Side-chain replacements in a minibinder against ribosomal protein eL22

A loop tryptophan, accompanied by aliphatic side chains and a tyrosine and followed in sequence by an acidic tail, marks the site considered here on eL22, a protein of the large ribosomal subunit in bilaterian animals. All structures and changes in binding below come from computed predictions of the interface, and none is measured.

Target sequence: MTQCGVSFRIYRVVVNNVRPSAIKTGGKKKKQALKFTLDCTHPVEDGIMDAANFEQFLQERIKVNGKAGNLGGGVVSIERSKSKISVNSEVPFSKRYLKYLTKKYLKKNNLRDWLRVVANTKESYELRYFQINQDEEEEEDED

Starting binder, 72 residues: NLAEETMRIFIRIRRIIRIIIRRLLYMLNNMGLSSSTRRIVSAYLRIALAMWKIANKMIEDHRKKYGLPPDQ

This is the structural model for those sequences.
């Protein structure tokens, strides 16, 4: 059978690939100083997204040690500067987790069809409008 | 049947709202709008997105009420 039908599930398998190394010995466990930034300038300036509301959503939904709503008692902090949201973490916090929560917010607010979460750098995301182009129009006309 | 006809009407209305939103986004993304014009276009976008949210809720509520499939 072709592997194509399993391809999107293959990416899951690759992500779940067994990490061969156990924890390396000899190093002190470093306090993580993680900072991820999410730029919401476009939707916030156009008034379709409320940065403060999104900040509150993140405060309520970010789980630390399986517990949401208190940001691990302060080990995770969320800062907002105008239309940019920054998440600072002293504990392991993945960039993909931030993307996941952002997509959840967009879906809850019915913006998922109109906004993409695009990686700008290894430490940042940006919300961009979907590009409206001929491909999407051609697809609609096909029927 | 009336439930299926009503569903088709809701989907058509949602499609119209989608077209309106796409046009408003095109204007915001691709036209050099003055600040005042951008505020007006953004206000219409906010209204259209509210209508989009309502249309999706109506479709989902109607689908559940009459046991209609989410359809392919």
């Amino acid at each position: 059978m072709t592997q194509c039908g399993v391809s999107f599930r293959i990416y899951r398998v690759v992500v779940n690939n067994v990490r061969p190394s156990a924890i390396k010995t000899g190093g002190k466990k470093k306090k993580q100083a993680l900072k991820f930034t999410l730029d919401c300038t476009h939707p916030v300036e156009d008034g379709i997204m409320d940065a403060a509301n999104f900040e509150q959503f993140l405060q309520e939904r970010i789980k630390v040690n399986g517990k949401a709503g208190n940001l691990g008692g302060g080990v995770v902090s969320i800062e907002r500067s105008k239309s940019k949201i920054s998440v600072n973490s002293e504990v392991p916090f993945s960039k993909r987790y931030l993307k996941y929560l952002t997509k959840k917010y967009l879906k809850k607010n019915n913006l998922r069809d109109w906004l993409r979460v695009v990686a700008n750098t290894k430490e940042s995301y940006e919300l961009r409008y979907f590009q409206i182009n001929q491909d999407e129009e051609e697809e609609e006309d096909e029927d | 049947n009336l439930a299926e006809e009503t569903m088709r009407i809701f989907i058509r209305i949602r499609r119209i709202i989608r077209i309106i939103i796409r046009r408003l986004l095109y204007m915001l993304n691709n036209m050099g709008l003055s600040s005042s014009t951008r505020r007006i276009v953004s206000a219409y976008l906010r209204i259209a997105l509210a209508m989009w949210k309502i249309a999706n809720k109506m479709i989902e509520d109607h689908r559940k009420k009459y046991g209609l499939p989410p359809d392919q």

The binder presents two helices. From helix 1, R18, I21 and L25 lie against target W114, L25 and N29 meet target Y129, R22 and Y26 cover target I132, and L28 touches target D46. From helix 2, L45 and L49 rest on target I48, L49 and W52 reach target W114, and K53 touches target N110. Salt bridges join binder R18 to target E136 and binder R38 to target D46. Each variant is made from, and compared with, the best design so far, called the parent.

(1) Variant: I21V with R38L; predicted classification: affinity-reducing. In the parent, I21 on helix 1 touches target W114, and R38 on helix 2 pairs with target D46. The variant cannot be placed reliably on the target, so its contacts are unknown. Valine has less reach and leucine cannot form a salt bridge, and either could explain the loss.

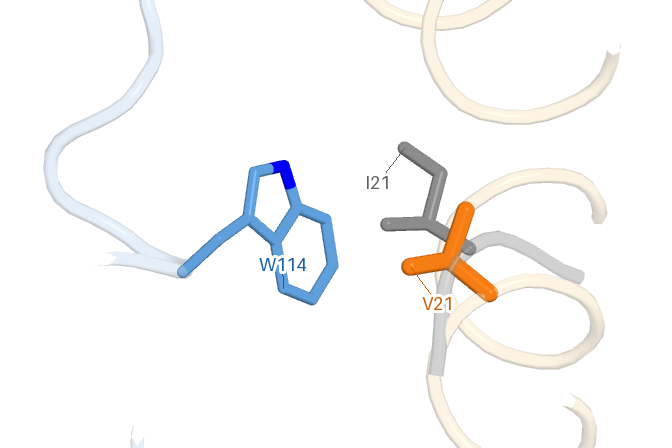
Binder replacement I21V beside target W114, with the old side chain in gray, the new one in orange and the target in blue. Dashes in these pictures mark polar contacts in a single prediction; the description keeps to bonds found in a majority of the models.

(2) The computed verdict on N29L with R46H is reduced binding. Parent N29 on helix 1 meets target Y129, while R46 on helix 2 lies over target G47. No dependable bound structure emerges for the variant. Losing a polar amide may matter, as may exchanging a long cation for a shorter ring near an acidic surface.

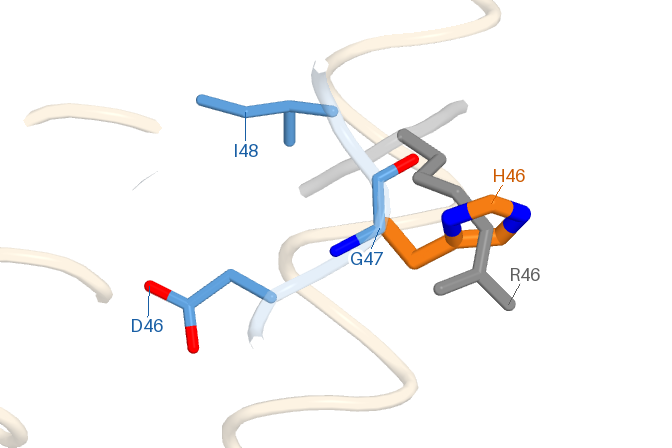
Binder replacement R46H with target D46, G47 and I48.

(3) After S42Y, the predicted affinity for the target is lower. The parent serine on helix 2 sits directly against target D46, and with tyrosine the binder's placement becomes uncertain. A reasonable inference is that the helix passes too close to the target here to admit an aromatic ring.

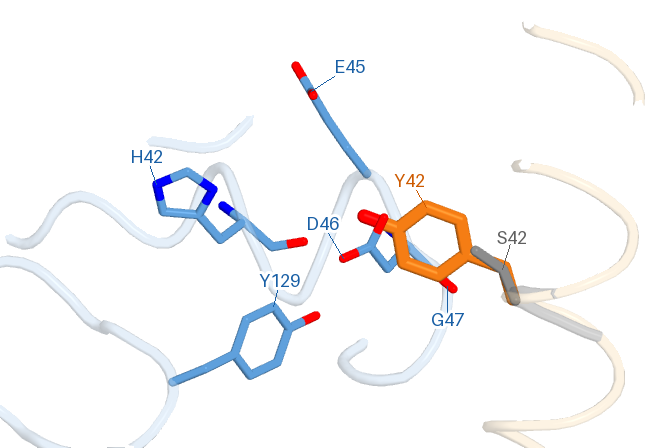
Binder replacement S42Y, overlaid on the parent's pose, with target H42, E45, D46, G47 and Y129.

(4) The variant carrying L25Y and N29D is expected to bind the target worse. On helix 1 of the parent, L25 spans target W114 and Y129, and N29 also touches that tyrosine. The new contacts are unresolved. A larger, hydroxyl-bearing ring may fit poorly between the aromatics, and an added carboxylate may be unwelcome on this acidic site.

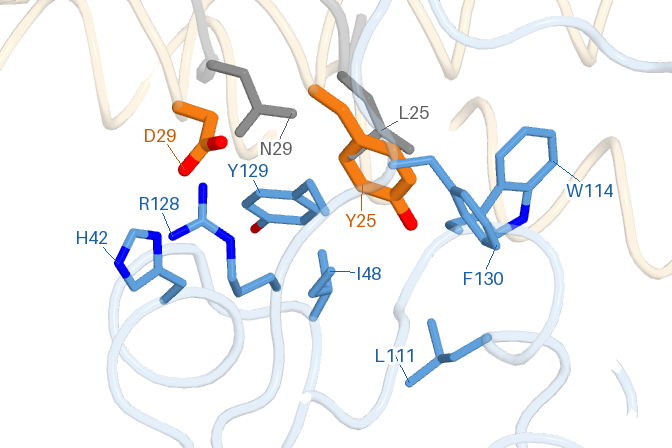
Binder replacements L25Y and N29D with target residues including W114, R128, Y129 and F130.

(5) Variant: L49F; predicted classification: affinity-reducing. Parent L49 on helix 2 nestles among target I48, L111 and W114, whereas the phenylalanine variant has no trustworthy docked position. Because the side chain stays hydrophobic, the likelier problem is the size or flat shape of the ring.

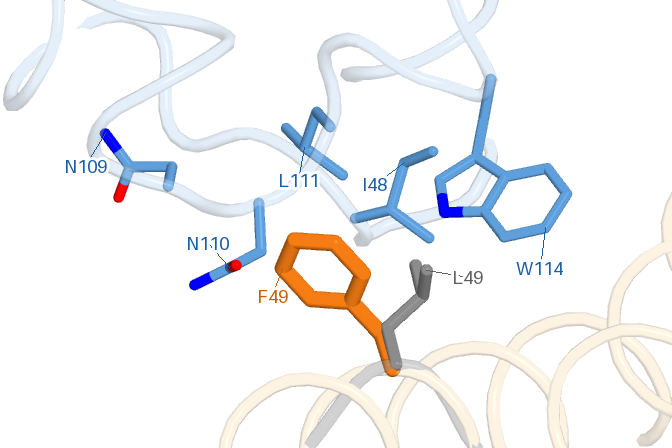
Binder replacement L49F, overlaid on the parent's pose, with target I48, N109, N110, L111 and W114.

(6) For L25N with L28I, the modelled verdict is reduced binding. These helix 1 leucines contact different parts of the target, L25 meeting W114 and Y129, and L28 meeting D46. The variant's arrangement is uncertain. A polar amide plausibly suits the aromatic surfaces less well than leucine does, although the pairing prevents a firm assignment.

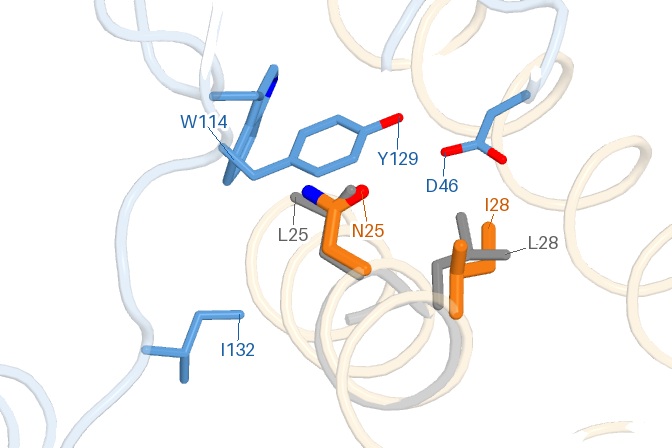
Binder replacements L25N and L28I, overlaid on the parent's pose, with target D46, W114, Y129 and I132.

(7) After R38N and W52K, the computed affinity is lower. On helix 2, the parent has a salt bridge from R38 to target D46, and W52 lies across target N110, D113 and W114. No reliable complex is obtained, so the cost could lie in the missing arginine, the missing ring or both. The starting design remains the parent.

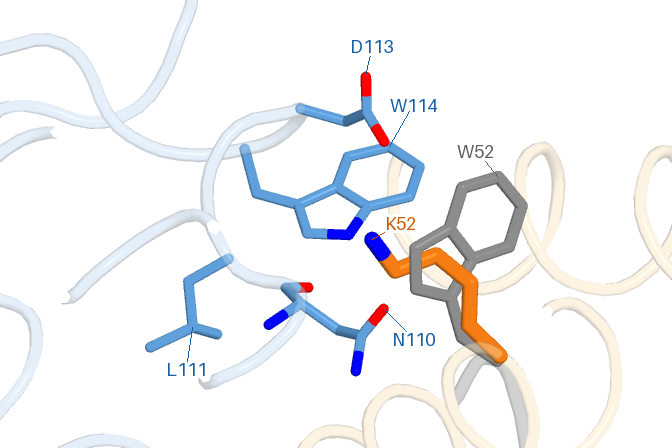
Binder replacement W52K, overlaid on the parent's pose, with target N110, L111, D113 and W114.

(8) The I19R variant is predicted to bind the target far better. Neither isoleucine nor arginine at this helix 1 position keeps a consistent target contact. Elsewhere, binder R15 gains a salt bridge to target D141, and binder L28 leaves target D46. Extra positive charge may attract the acidic tail, but the contacts alone do not explain so large a gain. This variant becomes the parent.

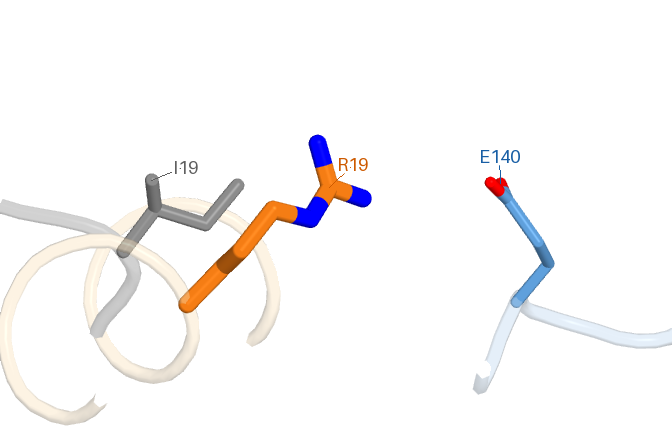
Binder replacement I19R with target E140.

(9) Variant: L25F with K53R; predicted classification: strongly affinity-reducing. F25 on helix 1 retains the leucine's contacts with target W114 and Y129 and adds target I48. R53 on helix 2 touches target N110, as the lysine does. These contacts offer no clear explanation. Crowding by the phenyl ring is possible, but neither replacement is tested alone.

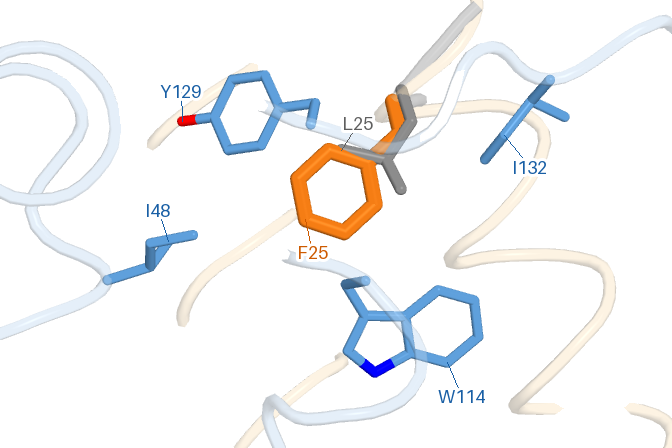
Binder replacement L25F with target I48, W114, Y129 and I132.

(10) The computed verdict on R18K is essentially unchanged binding. Both side chains extend from helix 1 to lie against target W114, and the lysine also forms a salt bridge with target E139. Either long cation apparently serves, and the new ion pair brings no evident net benefit. The parent keeps R18.

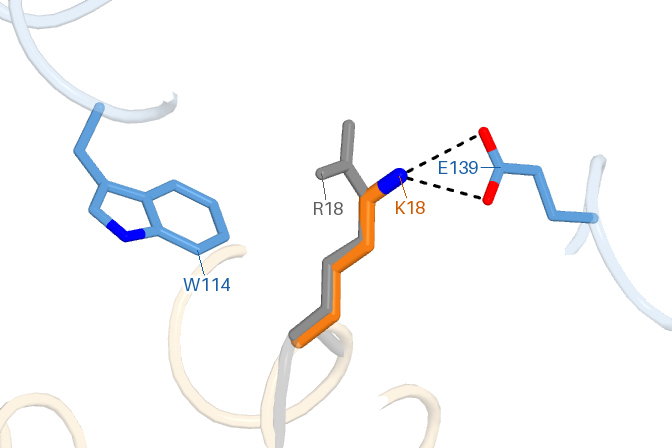
Binder replacement R18K, with the parent overlaid on the variant's pose, beside target W114 and E139.

(11) After R22M and L49W, the predicted affinity is much lower. Parent R22 on helix 1 touches target W114 and I132 and pairs with target E136, while L49 occupies the target's I48, L111 and W114 cluster. The variant cannot be positioned with confidence. An oversized residue 49 would agree with variant 5, though the methionine may also contribute.

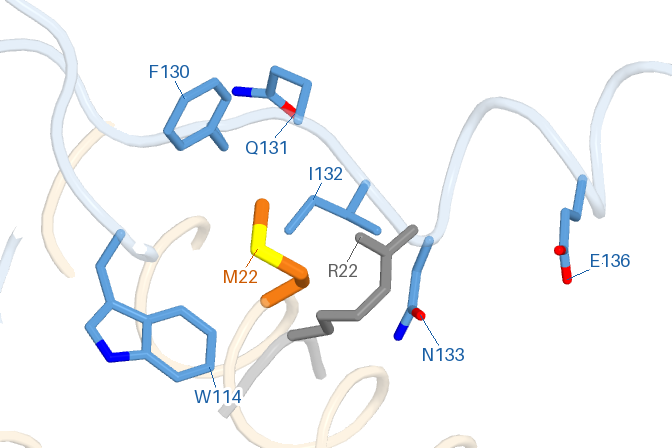
Binder replacement R22M with target residues including W114, I132 and E136.

(12) The W52H variant is expected to bind about equally well. The smaller ring on helix 2 stays against target W114 but gives up target N110 and D113. Binder R18 gains a salt bridge to target D113, while binder R15 loses its bridge to target D141 and binder N56 its hydrogen bond to target N110. The full indole thus appears dispensable, though the parent retains it.

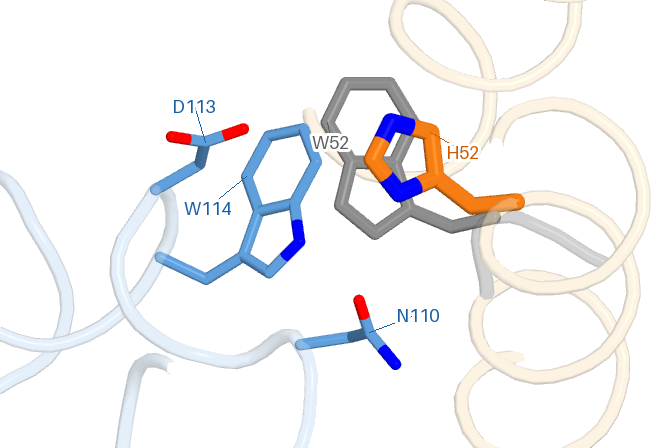
Binder replacement W52H with target N110, D113 and W114.

(13) Variant: E5A with S42A; predicted classification: affinity-enhancing. A42 on helix 2 still rests on target D46, without the serine's hydrogen bond, and binder L28 now meets target Y129. Position 5 on helix 1 has no persistent target contact in either form. Alanine may stabilize helix 2, and removing a glutamate may ease repulsion from the acidic site. Their shares are unknown, and both pass into the new parent.

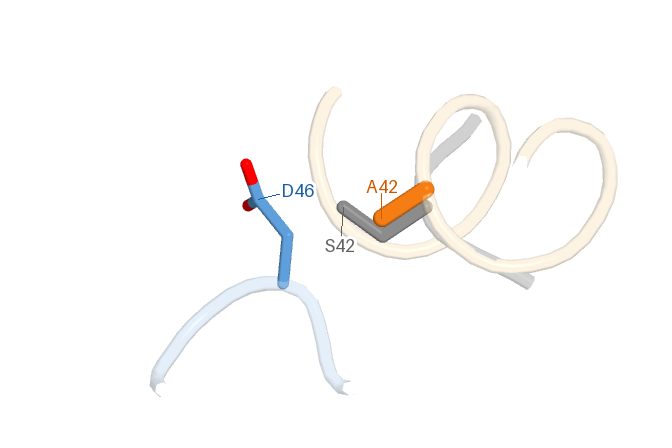
Binder replacement S42A with target D46.

(14) The modelled verdict on R22P is roughly unchanged binding. Proline keeps the contact with target I132 and adds target W114, but lacks the salt bridge to target E136. Further along helix 1, Y26 loses its packing and hydrogen bond with target Q134, and N29 its hydrogen bond to the target F130 backbone. Proline usually disturbs helices, and the contacts leave this tolerance unexplained. The parent stands.

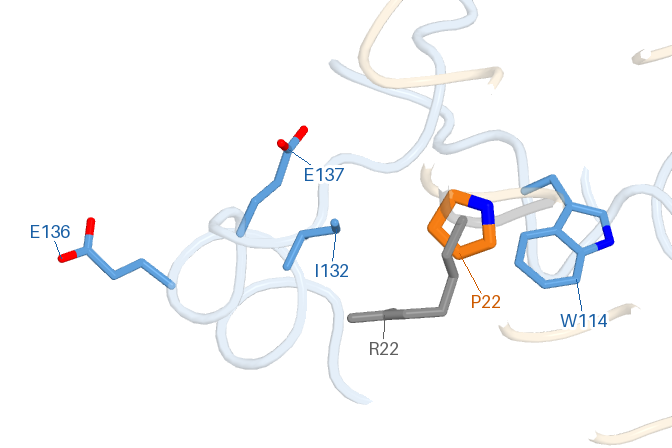
Binder replacement R22P with target W114, I132, E136 and E137.

(15) After R22K and L49Y, the computed affinity is much lower. K22 keeps target I132 but loses the bridge to target E136. Y49 holds target I48 and L111 and hydrogen-bonds to the target N109 backbone, yet no longer touches target W114. Binder Y26 and L28 also separate from target Q134 and Y129, respectively. Since position 22 tolerates even proline, the ring at 49 is the likelier cause.

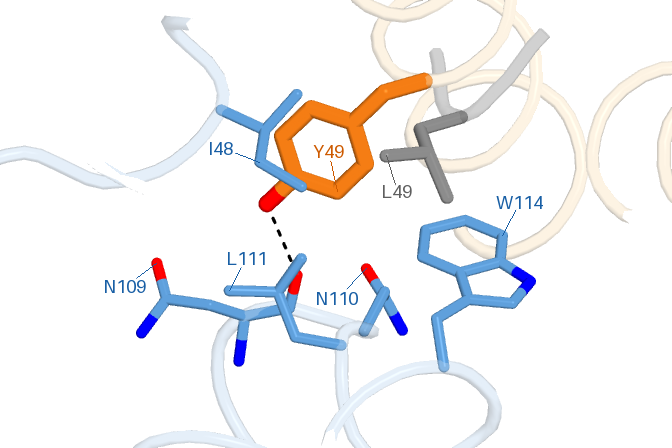
Binder replacement L49Y with target I48, N109, N110, L111 and W114.

(16) The variant carrying R15Y and R18L is predicted to bind worse. On helix 1, Y15 lacks the arginine's contact with target E140, while L18 remains against target W114. Binder L25 leaves that tryptophan, and binder Y26 loses target I132 and its hydrogen bond to target Q134. Removing two cations near the acidic tail may loosen the helix's hold, and neither replacement is kept.

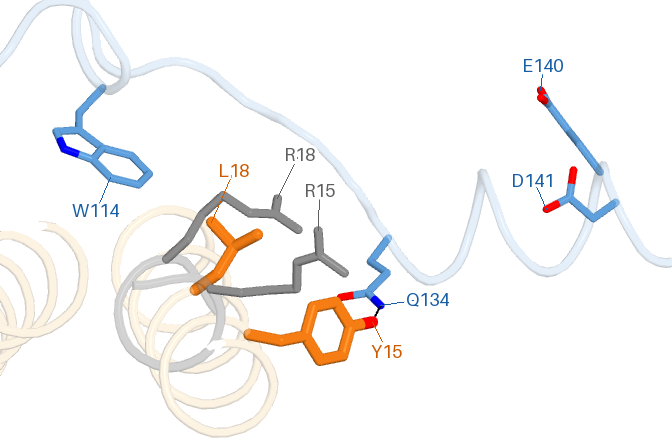
Binder replacements R15Y and R18L with target W114, Q134, E140 and D141.

(17) Variant: L28I with T37E; predicted classification: affinity-enhancing. I28 on helix 1 touches target Y129, as the leucine does, and binder R22 gains contact with target W114. Position 37 on helix 2 has no lasting target contact before or after. Isoleucine may fit the tyrosine better, or glutamate may favor the helix more than threonine does. Both are carried forward, and the result points to L25N as the likelier liability in variant 6.

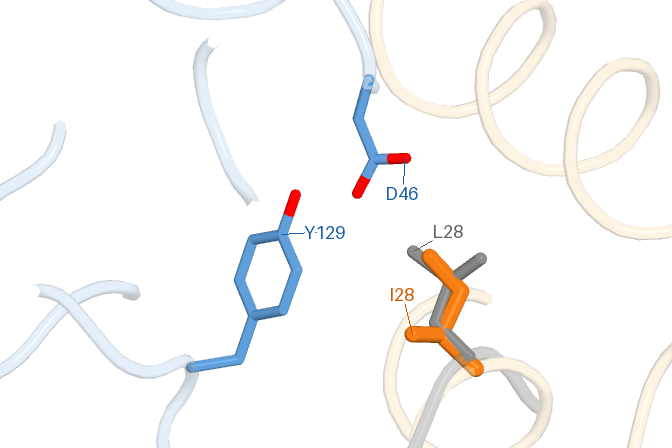
Binder replacement L28I with target D46 and Y129.

(18) The computed verdict on I11K is about the same binding. Neither side chain at this helix 1 position engages the target steadily, and binder Y26 ceases to lie against target Q134. Added positive charge evidently does not help everywhere, perhaps because this position is too remote. The replacement is not retained.

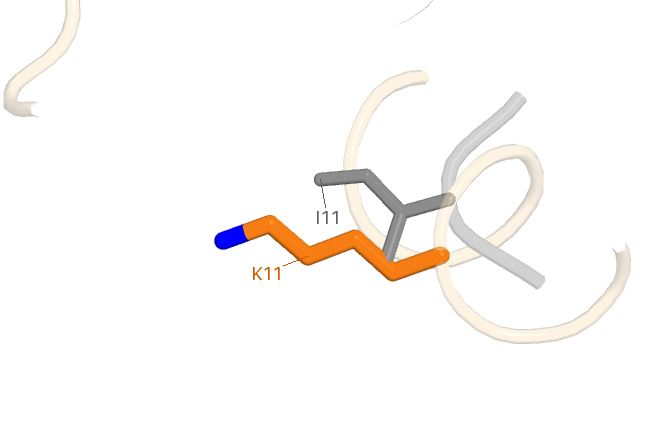
Binder replacement I11K, with no target residue near enough to be drawn.

The best design overall is variant 17, which carries E5A, I19R, L28I, T37E and S42A. It is predicted to bind far better than the start, and its interface is modelled with confidence.

Final sequence: NLAEATMRIFIRIRRIIRRIIRRLLYMINNMGLSSSERRIVAAYLRIALAMWKIANKMIEDHRKKYGLPPDQ

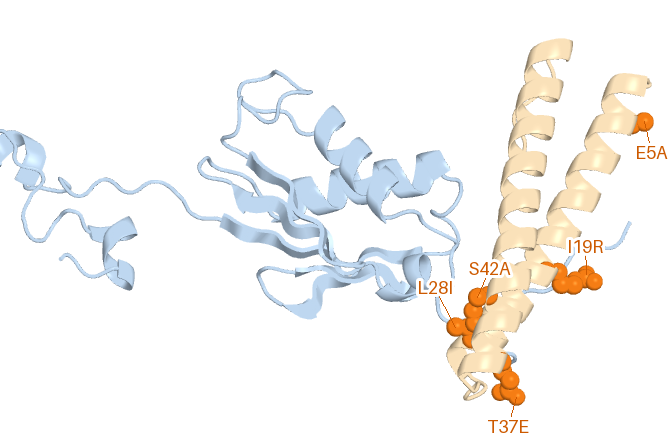
The whole final complex, with the target in pale blue, the binder in pale orange and side chains that differ from the start as orange spheres.

The predictions favor an aliphatic core, with binder I21, L25, I28, L45 and L49 covering target I48, L111, W114 and Y129. Leucine is best supported at binder position 49, where phenylalanine alone is unfavorable and the other aromatic variants fare badly. Leucine also seems preferable at 25, although that evidence comes from paired replacements. Binder position 42, close against target D46, suits a small side chain such as alanine.

Around this core, the favored design keeps binder R38 paired with target D46, and binder N29, N30, R46 and W52 hydrogen-bonded to the target backbone. Binder positions 18, 22 and 52 allow some latitude, accepting lysine, proline and histidine, respectively. Arginine at binder position 19 gives the one large predicted gain, plausibly acting with the cations at 15 and 18 to complement the acidic tail. The predictions argue against stripping that charge, against aromatic rings at binder positions 42, 49 and probably 25, and against treating an added contact as sufficient evidence of improvement.